Redesigning a minibinder against an L,D-TPase catalytic domain-containing protein

Let us begin with the surface that the binder covers. It belongs to an L,D-TPase catalytic domain-containing protein from Verrucomicrobiota, and it combines a largely hydrophobic helix near the amino terminus, strands rich in arginine, another short helical stretch and a proline-rich tail. Against it lies a binder of 91 residues in four helices. Every structure and every effect on binding that we discuss is a computational prediction, with nothing measured.

Here is the target: MKTITAAFRLTWLMLGLVACSHGKKLPAAAAPQPAGPVQRLVVSVTEQQMVTFEDNRPRRLYQVSTSRFGTGGQRGTYFTPLGHLEVVEIIGQGLPVGAKLKAGQHTGEIVPVNALGRDPIVTRVIRLRGLERRNLWTQERMIYIHGTPEESKLKTPASYGCIRMASADIIRLCQWIKIGTRVDIVAGKVPAPNLLP

And here is the starting binder: MKELKKKLKKVFDKAMDVVEKEAEKNPELKKKVEKIAKEFLKRGGKSTEDFIEAMIKVSLEVRPHSDEAKELFREFFDLLNKIEDKEEALQ

This is the structural model for those sequences.
């Protein structure tokens, strides 16, 4: 009698020779679509994680760190906003891991991973626009998804409002997102794919 | 690289053990995981991309029921991403 996980364990055994590479994702050779797959990402504050989706199919799971102060959209606060947002700008293309960014520009400094005493924005910035009344101020509040040198703190809420990621992870994310990619920030758990609206 | 792959296997096996334990306690969870497994097999059950999708789906269903599962799957995906990064650097 096979267990509930037998298919996954058997596939692991068969795939172990491949080393789980995603670098060979070839586009379909069929006729190109006028628009690419529907991209969205969901950030769960409770779980401190992000899941990316293509056409409601999950693709990647990333660890994040959101505000230590909780959630909210009010001006003048350090809360991470909730609700529907979208990507409006991607900054730092081509920059190396740890490249310090200030006012959208590389300063020339490389900040080592876990450098003490500071949490500058590094590597990439993804600017967001809120799509709901509760998160209208997201751009004015300068709430981003961005790289952080504080990679050891990514398991817990430790930011002042932004959604922070390891540099390697945000580089990979930026290779995937586009202007207009949907971003959903939820207080609770990431919904199962069959329950997405 | 060899050490990361060994650790990934250990974390995967532990995660599967926890999924089995939680599913024994919760018939609705068991049905959801079975559905994920059936859908995975219907798609051929052989591609790395489909396997990772299935693992994300299982993680999303199981984690509300077990902090242990939550941590194991978090570690699993972190290791998987690290391995992918190293393989891309070799290209």

We compare each variant with the reference, the best design up to that point, beginning with the starting binder.

Variant 1. We start with M16L and M55W. The binder's Met16, in helix 1, lies against target Thr5, Phe8 and Arg9, and its Met55, in helix 3, also meets Phe8. The predicted effect is strongly negative. No reliable bound arrangement emerges, so we have no new contacts to inspect. A branched leucine or a bulky tryptophan may fit around Phe8 less well than flexible methionine, but we cannot tell which replacement is responsible.

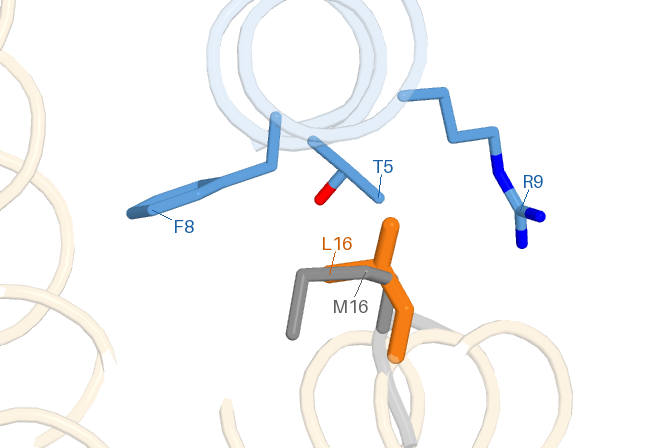
M16L beside target Thr5, Phe8 and Arg9, with the old side chain gray, the new one orange and target residues blue. Throughout, dashed lines are the polar contacts of just the one model drawn; the text follows the consensus of the predictions, so the two can differ.

Variant 2. Next come E49R and K57E, both in helix 3. The binder's Glu49 sits near the similarly charged target Glu54, while its Lys57 rests on target Pro58 and Pro193. The predicted effect is neutral, and the reference stays. Arg49 only grazes target Arg57 and Pro58, and Glu57 hardly reaches the prolines. Any relief from repulsion may be offset by looser packing.

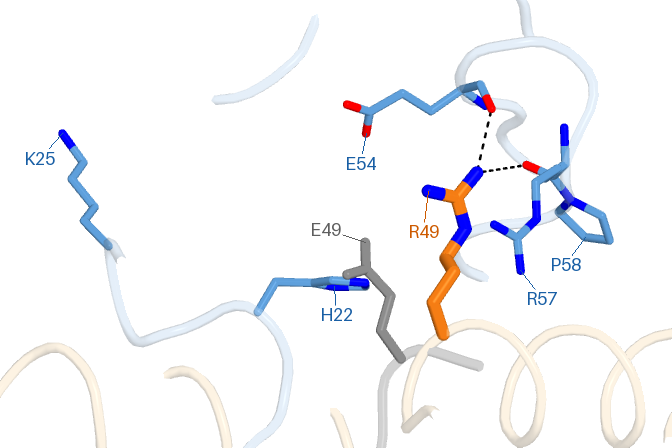
E49R with nearby target residues, including Glu54, Arg57 and Pro58.

Variant 3. Now take I56L and E84Q. Ile56, in binder helix 3, contacts target Pro58, Arg59 and Arg60, and Glu84, in helix 4, forms a salt bridge with that same Arg60. The pair is expected neither to help nor to hurt, and we leave it behind. Leu56 keeps those neighbors and adds target Leu61, while Gln84 hydrogen-bonds to Arg60 and touches target Arg172. Similar side chains seem to do similar work here.

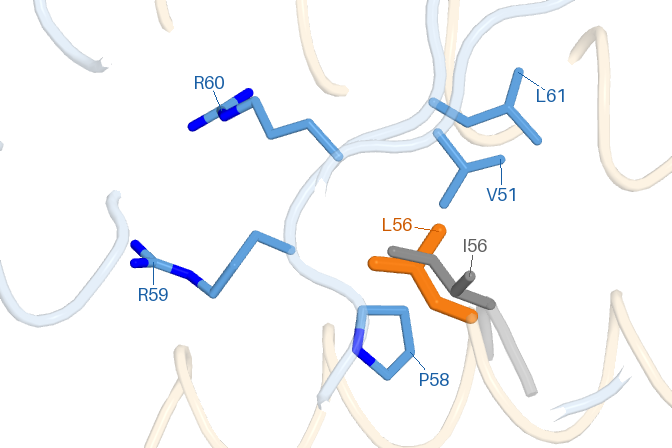
I56L among target Val51, Pro58, Arg59, Arg60 and Leu61.

Variant 4. K57L changes only the binder lysine lying against target Pro58 and Pro193. This replacement is expected to help, and it enters the reference. Leucine meets the same prolines, so the likely difference is chemical. Proline rings offer a nonpolar surface, which leucine can cover without bringing along a charge, as both lysine and glutamate do.

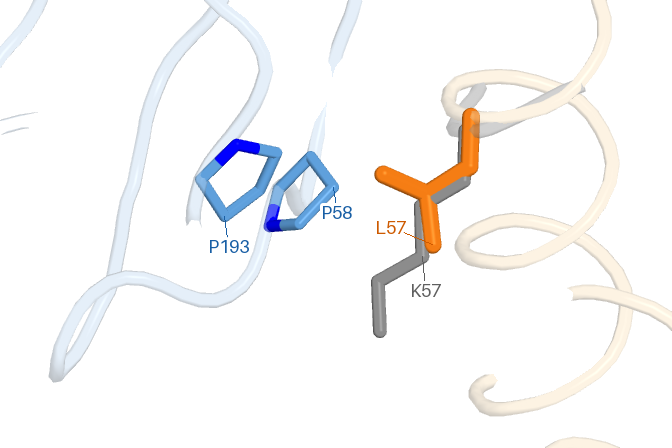
K57L next to target Pro58 and Pro193.

Variant 5. E20D shortens an acidic side chain in binder helix 1, where Glu20 hydrogen-bonds to target Thr3 and Thr5 and pairs with target Arg9. The prediction is essentially unchanged, so glutamate stays. Asp20 keeps the salt bridge and the bond to Thr5, and bonds to the backbone of target Ile4 and Thr5. The binder's Asp13, however, loses its own bridge to Arg9, so gains and losses may cancel.

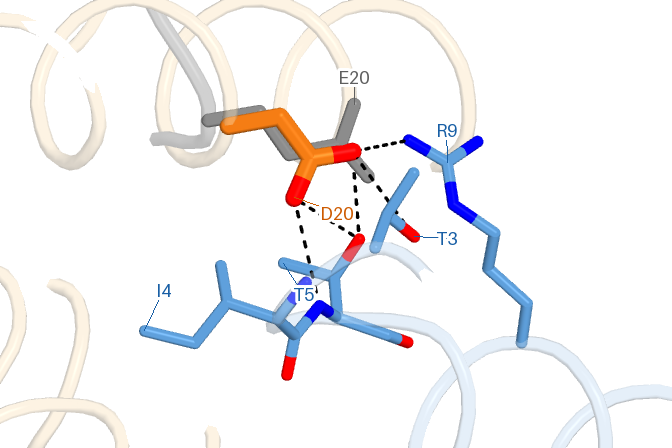
E20D with target Thr3, Ile4, Thr5 and Arg9.

Variant 6. Consider F40Y with A54K. Phe40, in binder helix 2, covers target Ala7, Phe8 and Thr11, and Ala54, in helix 3, touches Phe8. Together they have a neutral predicted effect and are not kept. Tyr40 adds a hydrogen bond to Thr11, but the backbone bond from binder Gly45 to that threonine disappears, perhaps an even exchange. Lys54 still meets Phe8, while bringing positive charge near target Arg57.

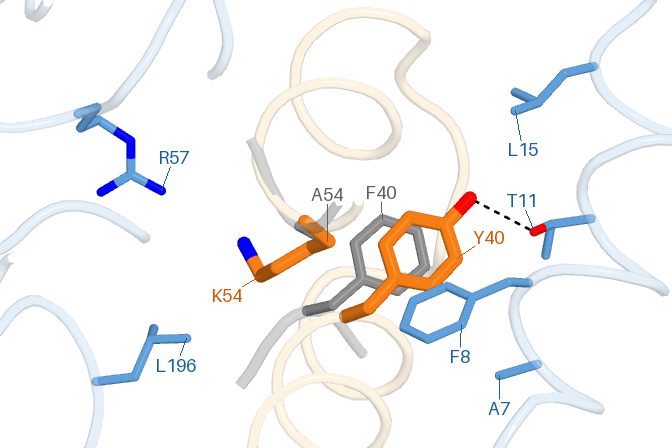
F40Y and A54K with target residues including Ala7, Phe8, Thr11 and Arg57.

Variant 7. Here we pair I36V with E88Q. The binder's Ile36, in helix 2, just brushes target Phe8, and its Glu88, in helix 4, makes a salt bridge with target Arg172. Predicted binding hardly moves, and the reference stands. Val36 contacts target Leu195, while Gln88 gives up the bridge for a faint touch on target Leu26. That bridge may be dispensable, or the other replacement may compensate.

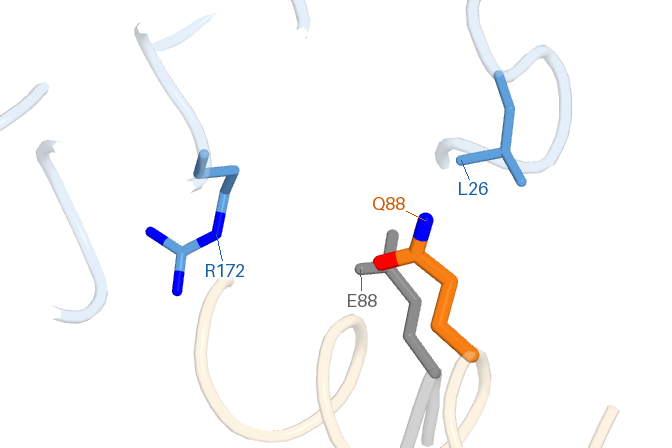
E88Q with target Leu26 and Arg172.

Variant 8. We turn to F12L and R63T. Phe12, in binder helix 1, sits against target Phe8, Arg9 and Trp12. Arg63, in helix 3, forms a salt bridge with target Glu47 and a hydrogen bond with target Gln49. The predicted effect is positive, and both are carried forward. Yet Leu12 retains only Trp12, and Thr63 scarcely reaches Glu47. Elsewhere, binder Asp13 gains a backbone hydrogen bond with Arg9, and binder Ile56 reaches target Val51. Smaller side chains may let the helices settle better, although neither replacement can be credited alone.

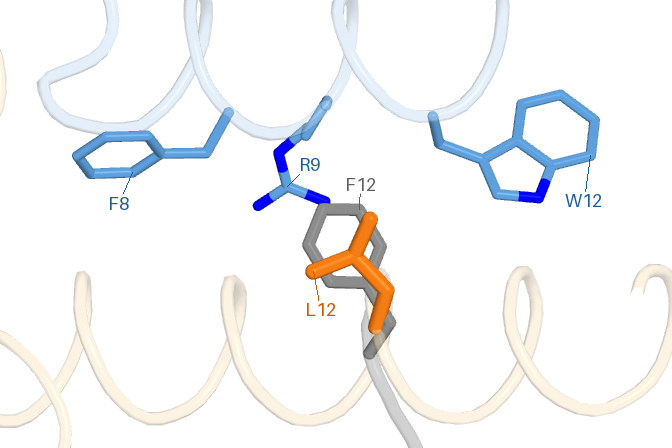
F12L beside target Phe8, Arg9 and Trp12.

Variant 9. K5Q removes a charge from binder helix 1, where Lys5 makes only glancing contact with target Trp12. It is expected to make no real difference, so we keep lysine. Gln5 is just as marginal, although binder Ile36 now meets target Leu195. Position 5 probably lies too near the edge to matter much.

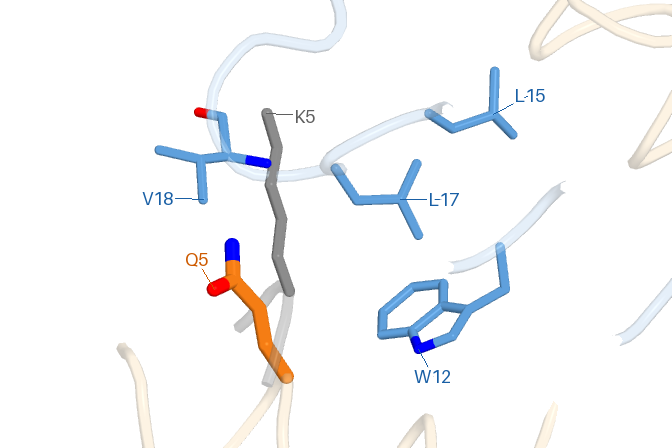
K5Q with target Trp12, Leu15, Leu17 and Val18.

Variant 10. I56W enlarges the binder isoleucine that now touches target Val51 and the stretch from Pro58 to Leu61. This is expected to hurt badly, and Ile56 remains. Tryptophan leaves target Arg59 and Arg60 and reaches Phe53, Val190, Ala192 and Pro193. Meanwhile, binder Leu57 loses its proline contacts and binder Leu60 loses Val190. The large ring probably displaces its neighbors, which would explain why the smaller leucine is tolerated in variant 3.

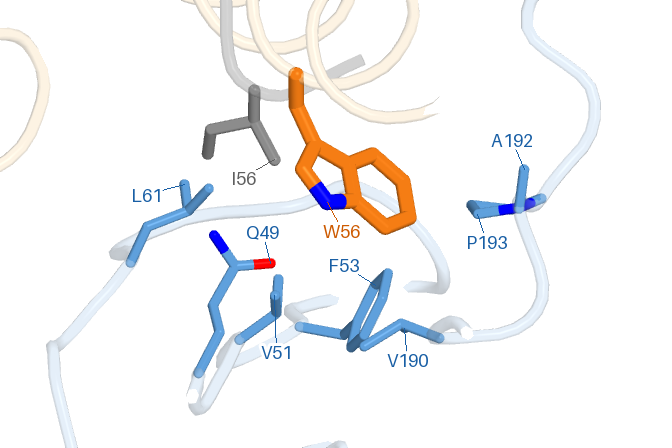
I56W among target residues including Val51, Phe53, Leu61, Val190 and Pro193.

Variant 11. Staying in helix 3, we try E53F and L60K. The binder's Glu53 lies along target Arg57 and Pro58, forming a salt bridge with the arginine, and its Leu60 rests on target Val190. We get a large negative predicted effect and keep neither. The complex cannot be modelled with confidence, so new contacts are unknown. Removing a salt bridge, placing a charge against valine, or both could be the cause.

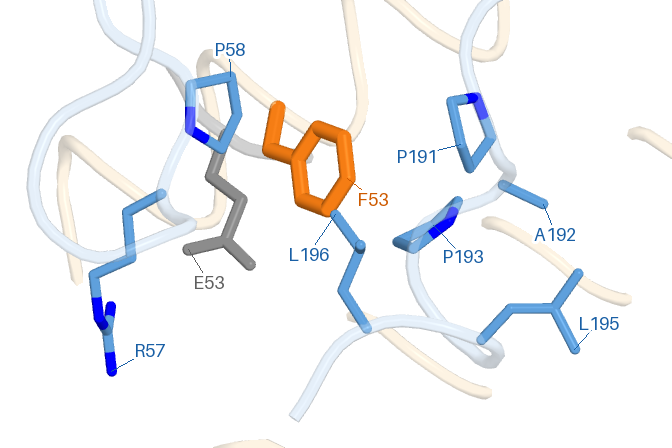
E53F with target Arg57, Pro58 and tail residues including Pro193 and Leu195.

Variant 12. I52T and E61V also fall in helix 3. The binder's Ile52 only skims target Arg59, while its Glu61 makes a salt bridge with target Lys189. The combination is expected to help and becomes the reference. Thr52 still skims Arg59, and Val61 lightly touches target Ala192 and Leu195, so local contacts do not explain the gain. In helix 4, binder Asp78 takes over from Glu71 as the partner of target Lys155 and no longer sits close to target Asp169. That rearrangement of charges may contribute.

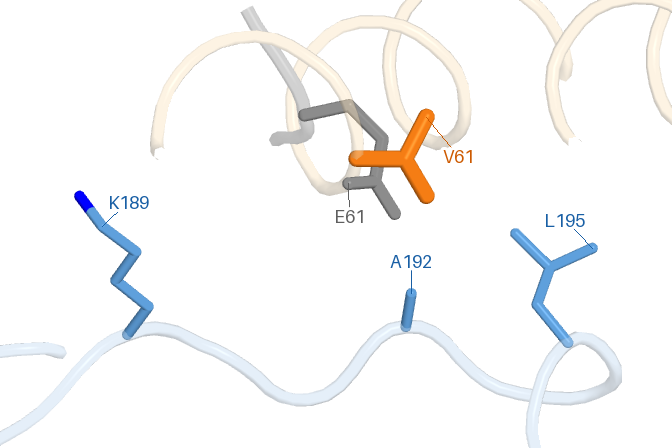
E61V with target Lys189, Ala192 and Leu195.

Variant 13. T63S trims a methyl group from binder Thr63, which by now has no persistent contact with the target. The predicted effect is neutral, and threonine stays. Serine makes no lasting contact either, so the interface presumably has little use for that methyl group.

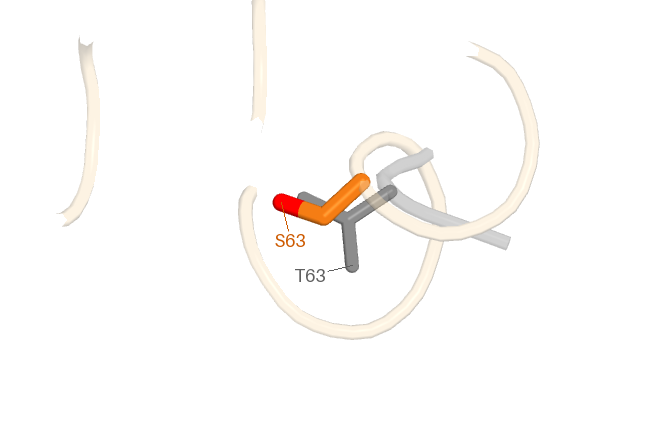
T63S, with no target residue near enough to be drawn.

Variant 14. We revisit E20D in the current reference, where binder Glu20 touches target Ile4, hydrogen-bonds to Thr5 and pairs with Arg9. Neither help nor harm is expected, and the reference holds. Asp20 bonds to target Thr3 and Thr5 and preserves the salt bridge, while binder Phe40 loses target Ala7. Either acidic side chain seems able to serve this polar spot.

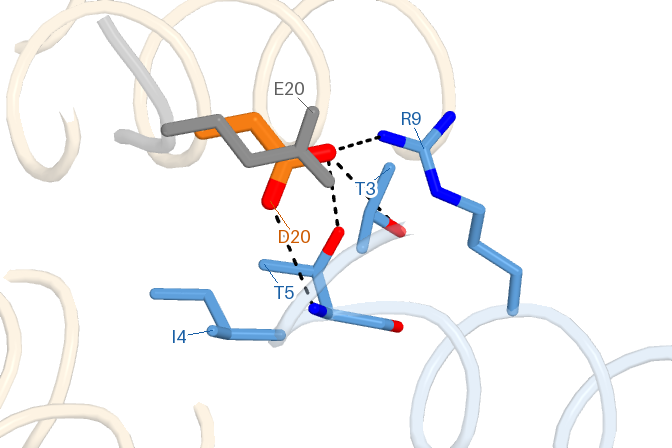
E20D beside target Thr3, Ile4, Thr5 and Arg9.

Variant 15. Now E20D is joined by R43K. Binder Glu20 has the contacts just described, and Arg43, in helix 2, sits near the positive charge of target Arg57. Once more the predicted effect is neutral, and neither is adopted. Asp20 maintains the links to target Thr5 and Arg9, and Lys43 remains near Arg57. Both charges are conserved, which probably accounts for the result.

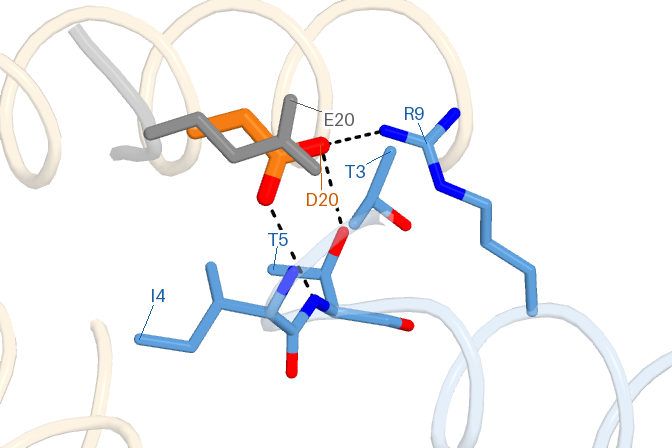
E20D in this pair, with target Thr3, Ile4, Thr5 and Arg9.

The best design overall is therefore variant 12, carrying F12L, I52T, K57L, E61V and R63T. Its predicted binding is far better than that of the starting binder, and its interface is modelled with confidence.

Here is its sequence: MKELKKKLKKVLDKAMDVVEKEAEKNPELKKKVEKIAKEFLKRGGKSTEDFTEAMILVSLVVTPHSDEAKELFREFFDLLNKIEDKEEALQ

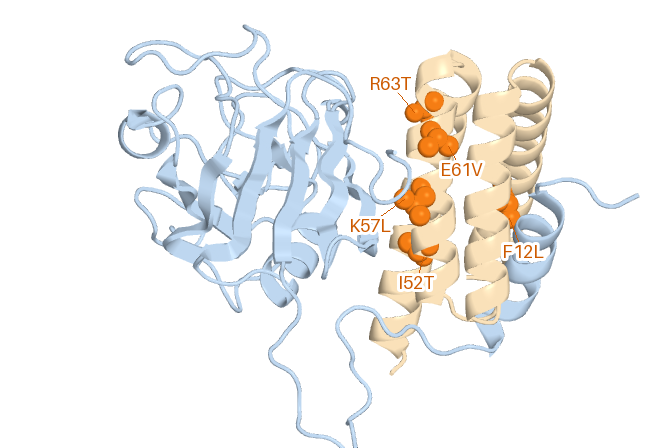
The whole final complex, with the target pale blue, the binder pale orange and side chains that differ from the start as orange spheres.

So what does this target want? Around its Phe8 and Trp12, the predictions favor a nonpolar face, supplied by binder Leu12, Met16, Phe40, Phe51 and Met55. Against its strands and tail, they favor medium-sized aliphatic side chains at binder positions 56, 57 and 60, with Leu57 the only gain traced to a single replacement. The favored design also meets the target's arginines with acids: binder Asp13, Asp17 and Glu20 face Arg9, Asp50 and Glu53 face Arg57, and the acids of helix 4 face Arg60 and Arg172. Not every salt bridge needs saving, since those at binder positions 61 and 63 vanish in favorable pairs. Finally, the predictions argue against tryptophan at binder position 56, against M16L with M55W, and against E53F with L60K. Each puts a large aromatic ring into an already occupied part of the interface, although only at position 56 do we see that effect in isolation.